# Fitting a minibinder to a nucleotidyl transferase domain

This site asks a binder to cover nonpolar surface while accommodating the arginines around it, whose charges are costly to bury without a partner. It lies on the polymerase nucleotidyl transferase domain-containing protein of Mitsuaria sp. 7, and the binder is a 72-residue miniprotein. All structures and outcomes here come from computation, not from experiment.

Target sequence: MAWKVFRHAYAQPGRRSALIAELERLIDVLAPVAVVESLLVGGSFLDGRVRAPKDIDCGVFYRAVAGDAAPSGGLAAALGEAVRVARPRGVDARLVPVDAGAEVLIRMSAFLTNLYLAERPAAAGAGRGLLLVSMTREG

Starting binder: MPITLEQLKELLGRLKNPALAVFLNDFYDFVGSPEALAELERKIKAAKDGEEADRVFKEVMRKHYPEYPVPR

Predicted starting complex, target first:
């Protein structure tokens, strides 16, 4: 699902639109150092029986702006701070580097998939525990 | 939790591999027990260099959370 379609699906004023606005704020804060390419959304945010979810659970798949050129913890500290600031605003973001090797990407994707499916019982039997959102700015 | 954000920033700076620093942040925020975090703080601060810091981080993570997707 494209980012613009995702935002439109939850455009009605309410808790979900507020959480999406805070998620967008996180993406903007990350942009100078980390380009967000996709999101794996899970948890009660996707549960139609939950009227006002407390938070939005998402894997945030990113590519470093300067690649893996940072030899110190400066990039990691900035990424961690951004996530920690977003958390009390209702954004439970788990960062996944897409440019740190295929093993990292595969293992973290599998871990988050299992985590988010475990957090969301199949209340309607629809099997809608996950949503992949693509950050396509052009369209 | 006995580890402060300032102590975490110091630990992040000791790791050689920036990908491991991402996992340390995630562990601190979402996964880590007080016992595992205290062990990480002791062992990473005691490491002689970044290569040893990376190695001890992986060892502690595999000991406490073998299912967590730390790079090998």
């Amino acid at each position: 699902m494209a980012w613009k379609v995702f935002r439109h699906a939850y455009a009605q004023p309410g808790r979900r639109s507020a959480l999406i606005a805070e998620l967008e704020r996180l993406i903007d804060v990350l942009a100078p150092v980390a380009v967000v390419e996709s999101l794996l959304v899970g948890g009660s945010f996707l549960d139609g029986r939950v009227r006002a979810p407390k938070d939005i659970d998402c894997g945030v798949f990113y590519r470093a702006v300067a690649g893996d050129a940072a030899p110190s913890g400066g990039l990691a500290a900035a990424l961690g701070e951004a996530v920690r600031v977003a958390r009390p605003r209702g954004v439970d973001a788990r960062l996944v580097p897409v440019d740190a090797g295929a093993e990292v990407l595969i293992r973290m994707s599998a871990f988050l998939t299992n985590l988010y499916l475990a957090e969301r019982p199949a209340a309607a039997g629809a099997g809608r525990g996950l949503l992949l959102v693509s950050m396509t700015r052009e369209g | 939790m006995p580890i402060t954000l300032e102590q975490l920033k110091e630990l992040l700076g000791r790791l050689k591999n920036p990908a491991l620093a991402v996992f340390l942040n995630d562990f601190y925020d979402f996964v880590g027990s007080p016992e595992a975090l205290a062990e990480l703080e002791r062992k990473i601060k005691a490491a002689k260099d970044g290569e040893e810091a990376d190695r001890v981080f992986k060892e502690v993570m595999r000991k406490h959370y073998p299912e967590y997707p730390v790079p090998r």

In the starting model, binder helix 1 rests against target A76 and A77, helix 2 runs past target R84, R87 and R94, and the C-terminal loop lies over target R107, M108 and F111. Each round edits the best design so far, called the reference. Residues belong to the binder unless marked as the target's.

## Helix 2 and the C-terminal loop

Round 1 combines V22I, E67V and P69A. V22 on helix 2 grazes target Y62, L95 and P97; in the loop, E67 brushes target F111 and P69 rests on target R107, M108 and F111. Probably, these edits leave the binder holding the target far less tightly in the model. No reliable bound arrangement emerges, so contacts cannot single out a cause.

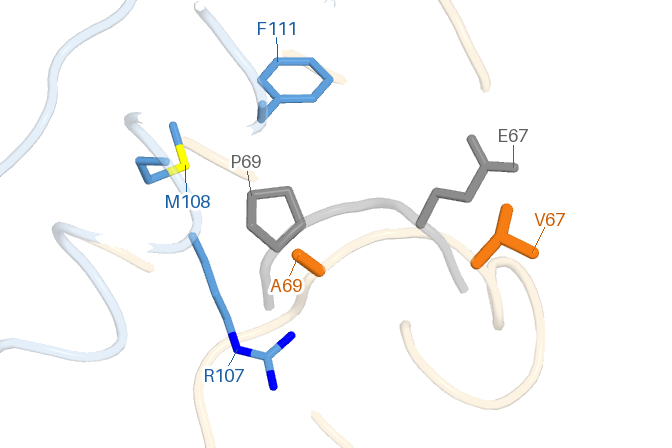
P69A and E67V beside target R107, M108 and F111, with old side chains gray, new ones orange and target residues blue. Throughout, dashed lines are the polar contacts of just the one model drawn; a bond that most other predictions lack is treated as absent in the text.

Round 2 tries P69A with F23M and F30N. On helix 2, F23 contacts target V104, and F30 lies against target R87, D92, A93 and R94. If these edits are introduced, the predicted verdict for binding is improvement, and all three enter the reference. M23 meets target M108, N30 hydrogen-bonds to target R87 while touching target R94, and A69 keeps only target R107. A19 also picks up target V104. An amide may suit the arginine-rich patch better than a phenyl ring, though the credit cannot be divided.

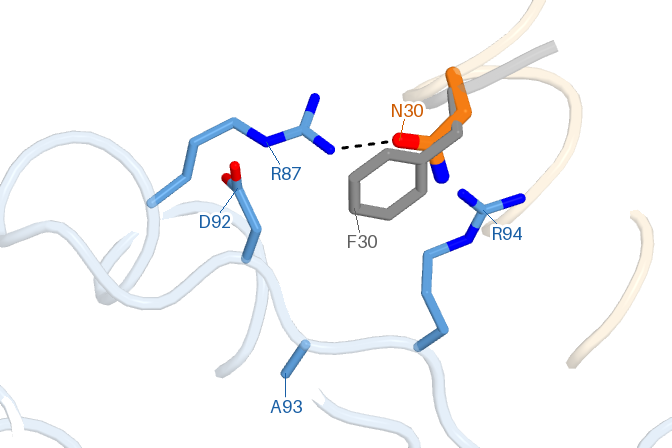
F30N among target R87, D92, A93 and R94.

For round 3, consider L12F, N25Y and P71F. L12 on helix 1 covers target A76 and A77, N25 on helix 2 hydrogen-bonds to target R84 and the target A76 backbone, and loop residue P71 meets target E103 and V104. Relative to the reference, predicted affinity is sharply lowered. The binder has no dependable placement; the added rings may crowd the interface, and tyrosine is unlikely to reproduce asparagine's bonding geometry.

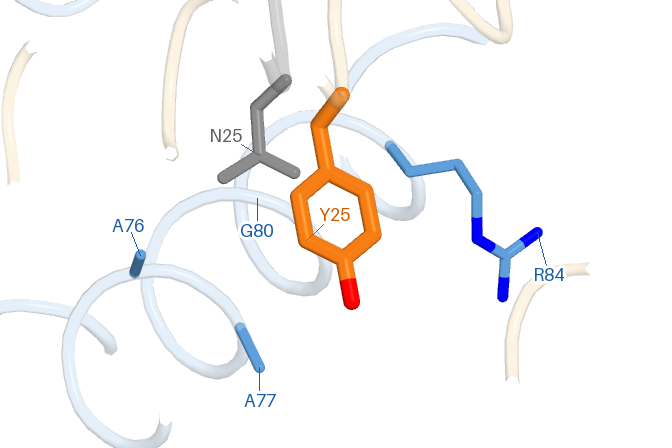
N25Y near target A76, A77, G80 and R84.

Round 4 makes Y28G and Y68A. Y28 on helix 2 skims target R84, while Y68 in the loop leans on target F111. The change is predicted to hurt binding badly, and the model settles on no clear complex. Glycine may loosen the helix, and alanine offers little to replace the contact between aromatic rings.

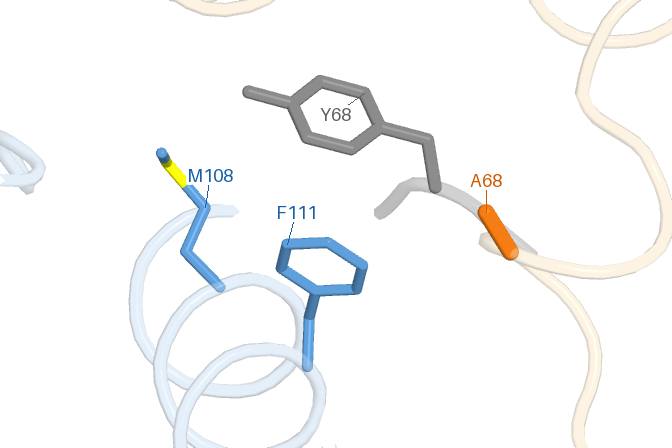
Y68A by target M108 and F111, with the variant overlaid on the earlier pose.

Round 5 places P18N, D26P and N30Q along helix 2. P18 has no lasting target contact, D26 forms a salt bridge with target R94, and N30 bonds to target R87. Modelled binding is probably left far weaker, with no trustworthy pose. Proline is a natural suspect, since it removes both the carboxylate and a backbone NH within a helix, but it is not tested alone.

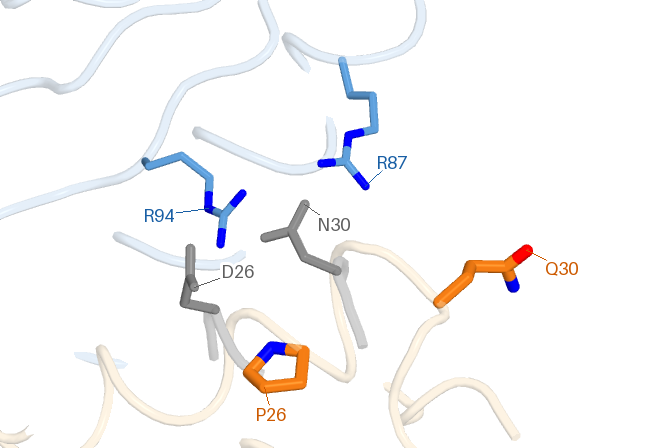
N30Q and D26P by target R87 and R94, overlaid on the earlier pose.

Round 6 introduces K16E, N17K and D29E. K16 and N17, in the loop before helix 2, make no steady contact; D29 pairs with target R84 and bonds through its backbone to target R87. With these edits, the computed verdict is severe impairment. The binder's position becomes uncertain. Glutamate keeps the charge at 29, so its extra length or the rearranged loop charges could be responsible.

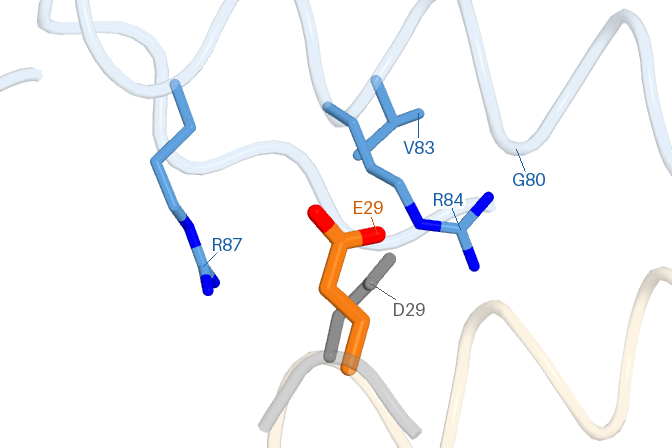
D29E near target G80, V83, R84 and R87, overlaid on the earlier pose.

## Helix 4 and the loop beyond it

For round 7, consider K58R, at a helix 4 position with no consistent target contact. Expected affinity is lowered. R58 finds no partner either, and R72 is no longer close to the like-charged target R107. These contacts do not explain the loss.

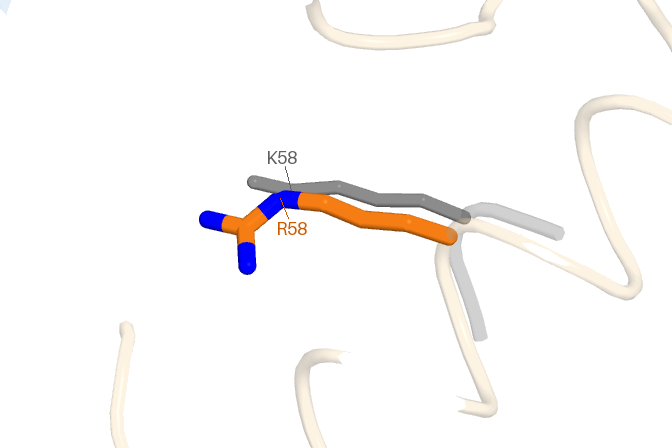
K58R, with no target residue near enough to draw.

Round 8 pairs P2K with Y68H. P2, near the N-terminus, does not engage the target, while Y68 sits on target F111. The change helps predicted binding, and both edits are carried forward. K2 stays unengaged, but H68 touches target A110, hydrogen-bonds to target N114 and makes a backbone hydrogen bond with target R107. P66 now covers target F111, and A69 leaves target R107. The loop's new polar contacts are the likelier cause, although P2K may contribute.

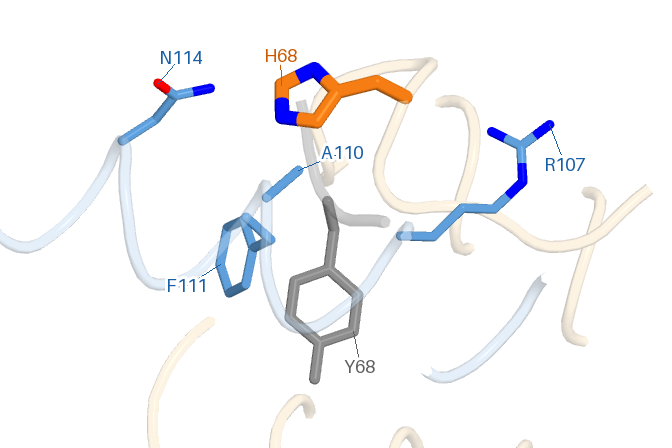
Y68H with target R107, A110, F111 and N114, the old binder overlaid on the new pose.

## The helices and their flanking loops

Round 9 combines N30Y, V60F and H68Y. N30 contacts target R87 and R94, V60 on helix 4 has no regular target partner, and H68 holds target R107, A110 and N114. Probably, the trio leaves computed binding much looser. No credible complex forms; lost hydrogen bonds and extra bulk on helix 4 are both possible reasons.

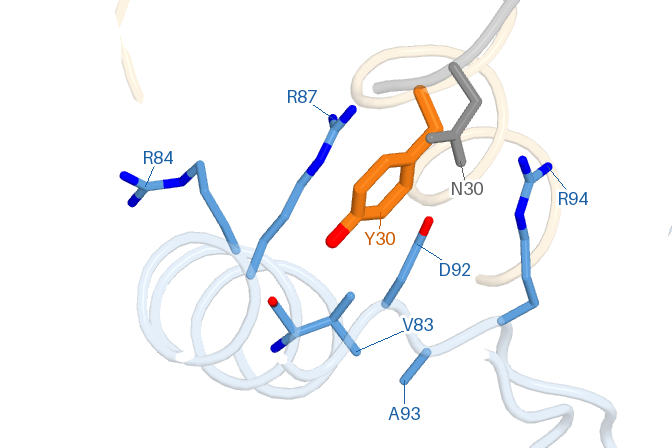
N30Y beside target R84, R87, D92, A93 and R94.

Round 10 makes L8E, D29L and Y65W. L8 on helix 1 lightly touches target R84, D29 forms a salt bridge with that arginine, and loop residue Y65 lies on target F111. If these edits are made, the predicted verdict is heavy impairment. The pose is unresolved. Leucine cannot keep the salt bridge, though a charge at 8 or a larger ring at 65 could also interfere.

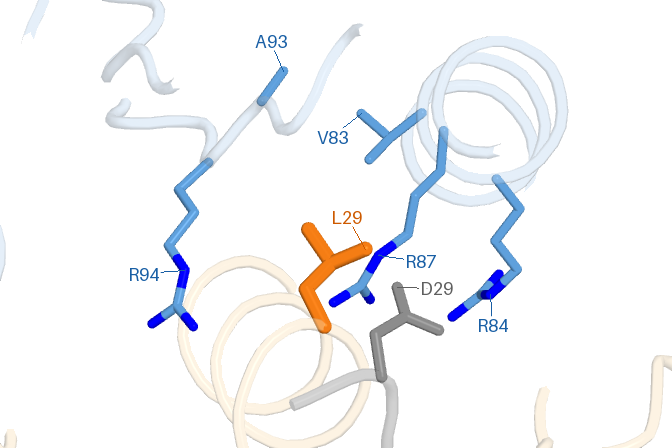
D29L near target V83, R84, R87 and R94, overlaid on the earlier pose.

For round 11, consider L12I, K16R and V22I. L12 contacts target A76 and A77, K16 just reaches target S72, and V22 presses against target L95. Modelled affinity is greatly lowered, and no reliable placement remains. V22I also appears in round 1, which suggests limited room at 22, but neither round isolates it.

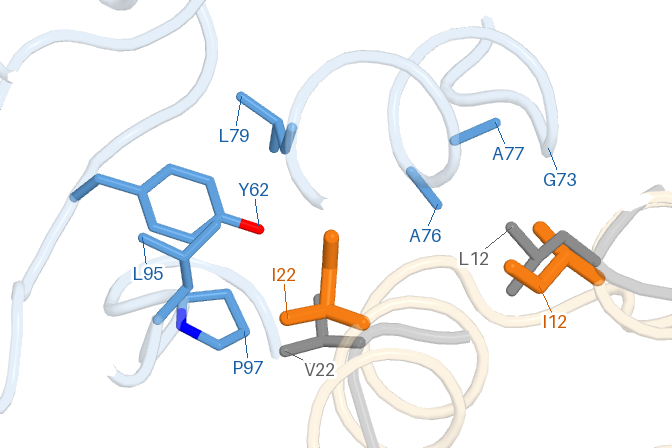
V22I and L12I with target Y62, A76, A77, L79, L95 and P97.

Round 12 repeats N30Y and H68Y without V60F, again replacing the hydrogen-bond partners of target R87 and N114. The change hurts predicted binding. Y30 lies against target R87, D92 and R94 and bonds to the target A93 backbone, while Y68 takes target F111 back from P66. These contacts apparently do not repay the lost hydrogen bonds. The milder loss than in round 9 implies that V60F does additional harm in this background.

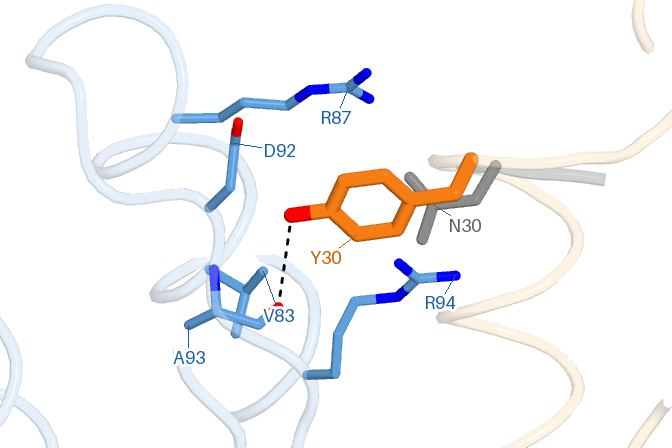
N30Y with target V83, R87, D92, A93 and R94.

Round 13 edits two loops with K16N and P71L. K16 grazes target S72, and P71 skims target E103 and R107. The pair probably leaves the modelled binder less tightly attached. N16 still grazes target S72, but L71 has no steady contact. Target M108 trades M23 for V22 and H68, P66 leaves target F111, and H68 loses its backbone bond with target R107. Proline may help shape the terminal loop, though K16N cannot be cleared.

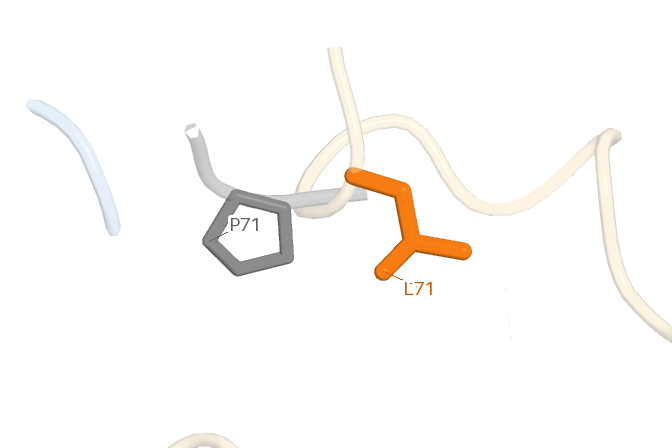
P71L, with the old binder overlaid on the new pose and no target residue near enough to draw.

## Helix 1, the arginine patch and helix 4

Round 14 tests L12Q alone, where leucine covers target A76 and A77. If it is introduced, the computed verdict is improvement, and Q12 joins the reference. Glutamine keeps contact with target A76 as the pose shifts: A19 moves from target V104 to target P97 and A100, and V22 gains target Y62. The backbone bonds of D29 with target R87 and of H68 with target R107 disappear. The benefit may come from reseating helix 2 on nonpolar surface, since Q12 shows no hydrogen bond to the target.

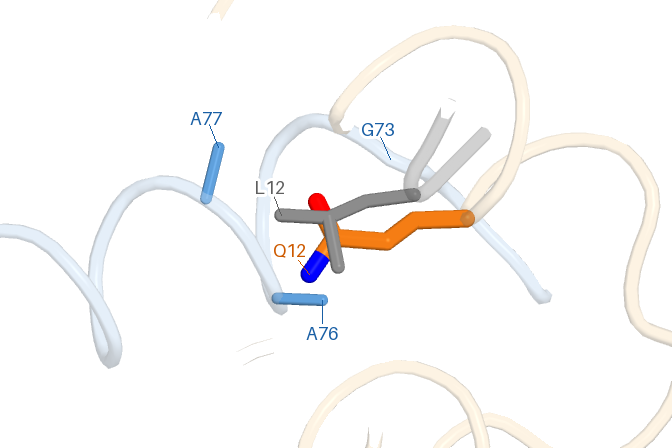
L12Q next to target G73, A76 and A77.

For round 15, consider D29K, replacing the aspartate paired with target R84. Relative to the reference, predicted affinity is steeply lowered, and no convincing pose is found. Lysine likely turns attraction into repulsion. Rounds 6 and 10 also fit a need for a short acidic side chain here, though they include other edits.

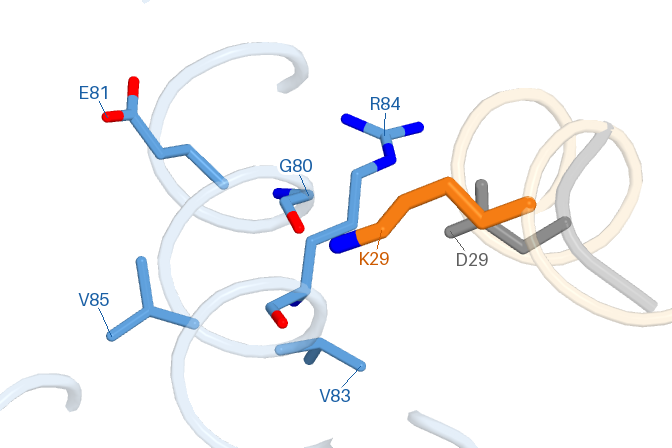
D29K near target G80, E81, V83, R84 and V85, overlaid on the earlier pose.

Round 16 makes H64I on helix 4, where histidine only brushes target F111. The change is computed to hurt binding greatly. I64 keeps that faint contact, but M61 moves from target M108 to target V104, P66 leaves target F111, and E67 loses its backbone bond with target N114. A β-branched residue at the helix end may redirect the loop that follows.

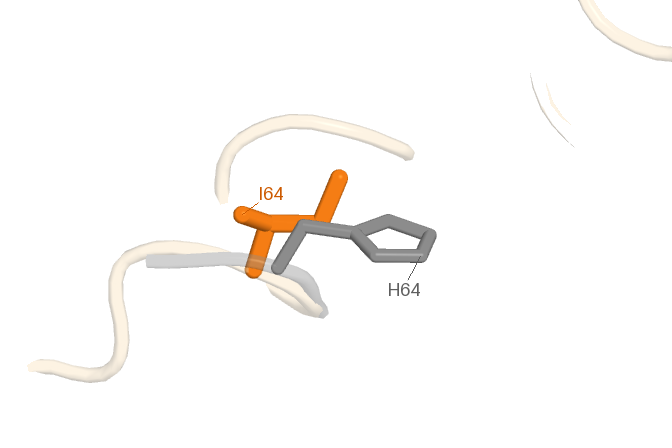
H64I, with no target residue within drawing distance.

Round 17 combines N30H and K58I. N30 bonds to target R87 and touches target R94, while K58 has no stable target contact. Probably, the pair leaves predicted binding weaker. H30 keeps only target R94, and I58 grazes target E103. L15 and P18 gain target S72, but H68 loses its backbone bond with target N114. Losing the hydrogen bond to target R87 may matter, as in round 12, but editing position 58 alone is also unfavorable in round 7.

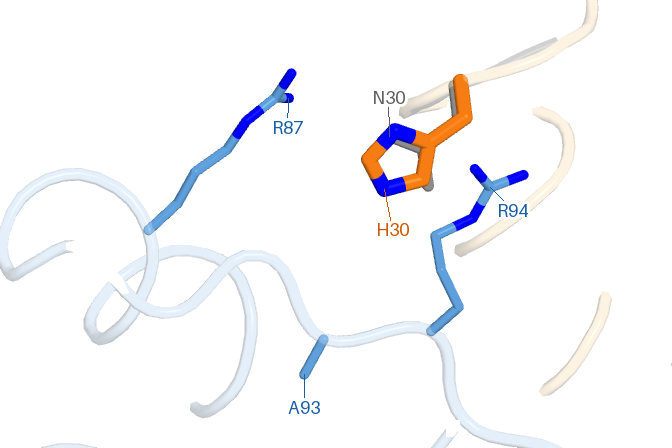
N30H beside target R87, A93 and R94.

Round 18 tests G13A on helix 1, where glycine makes glancing contact with target G73. If it is introduced, the expected verdict is essentially no change, and the reference keeps glycine. A13 touches target G73 just as lightly, so the methyl group seems to be tolerated without adding much.

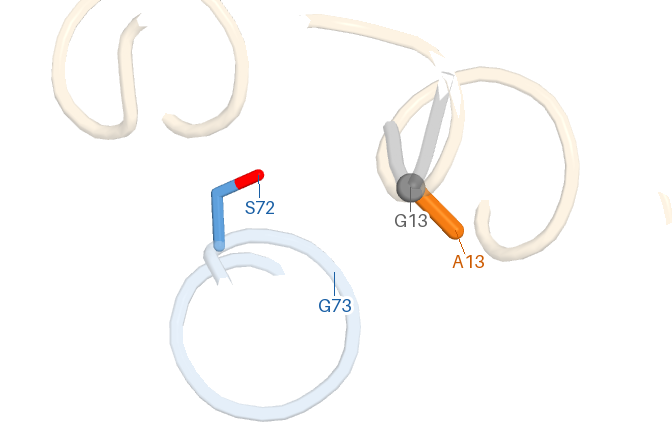
G13A near target S72 and G73.

## The whole interface

The best design carries P2K, L12Q, F23M, F30N, Y68H and P69A. It is predicted to bind far better than the start, and its interface is modelled with confidence.

Final binder: MKITLEQLKELQGRLKNPALAVMLNDFYDNVGSPEALAELERKIKAAKDGEEADRVFKEVMRKHYPEHAVPR

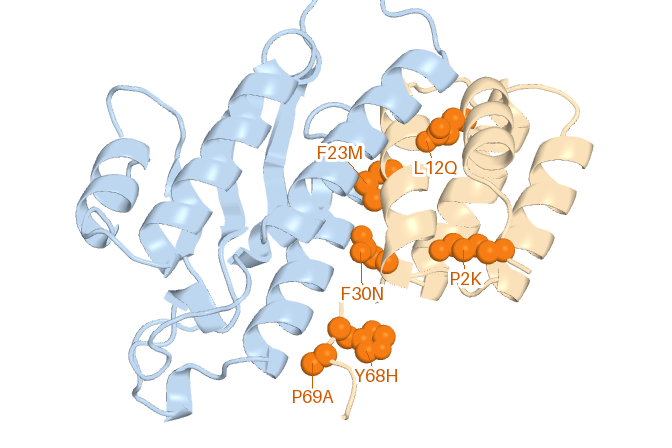
The final complex, with the target pale blue, the binder pale orange and side chains that differ from the start as orange spheres.

The predictions favor short polar side chains where helix 2 meets the arginines: N25 bonding to target R84 and the target A76 backbone, D26 pairing with target R94, D29 with target R84, and N30 bonding to target R87. Beside them, the nonpolar A19, V22 and M23 cover the surface around target Y62, L95, P97 and M108. On helix 1, glutamine is preferred to leucine at 12.

Toward the C-terminus, the models favor M61, Y65 and P66 over the hydrophobic patch at target M108 and F111. Salt bridges from R62 to target E103 and from E67 to target R107 flank this patch, and E67 and H68 make backbone hydrogen bonds with target N114. Many of these preferences rest on modelled contacts or grouped edits.

The clearest things to avoid, according to single-edit predictions, are lysine at 29 and isoleucine at 64, followed by arginine at 58. Grouped edits also caution against proline or glycine within helix 2, isoleucine at 22, and bulky rings at 25, 30 and 60.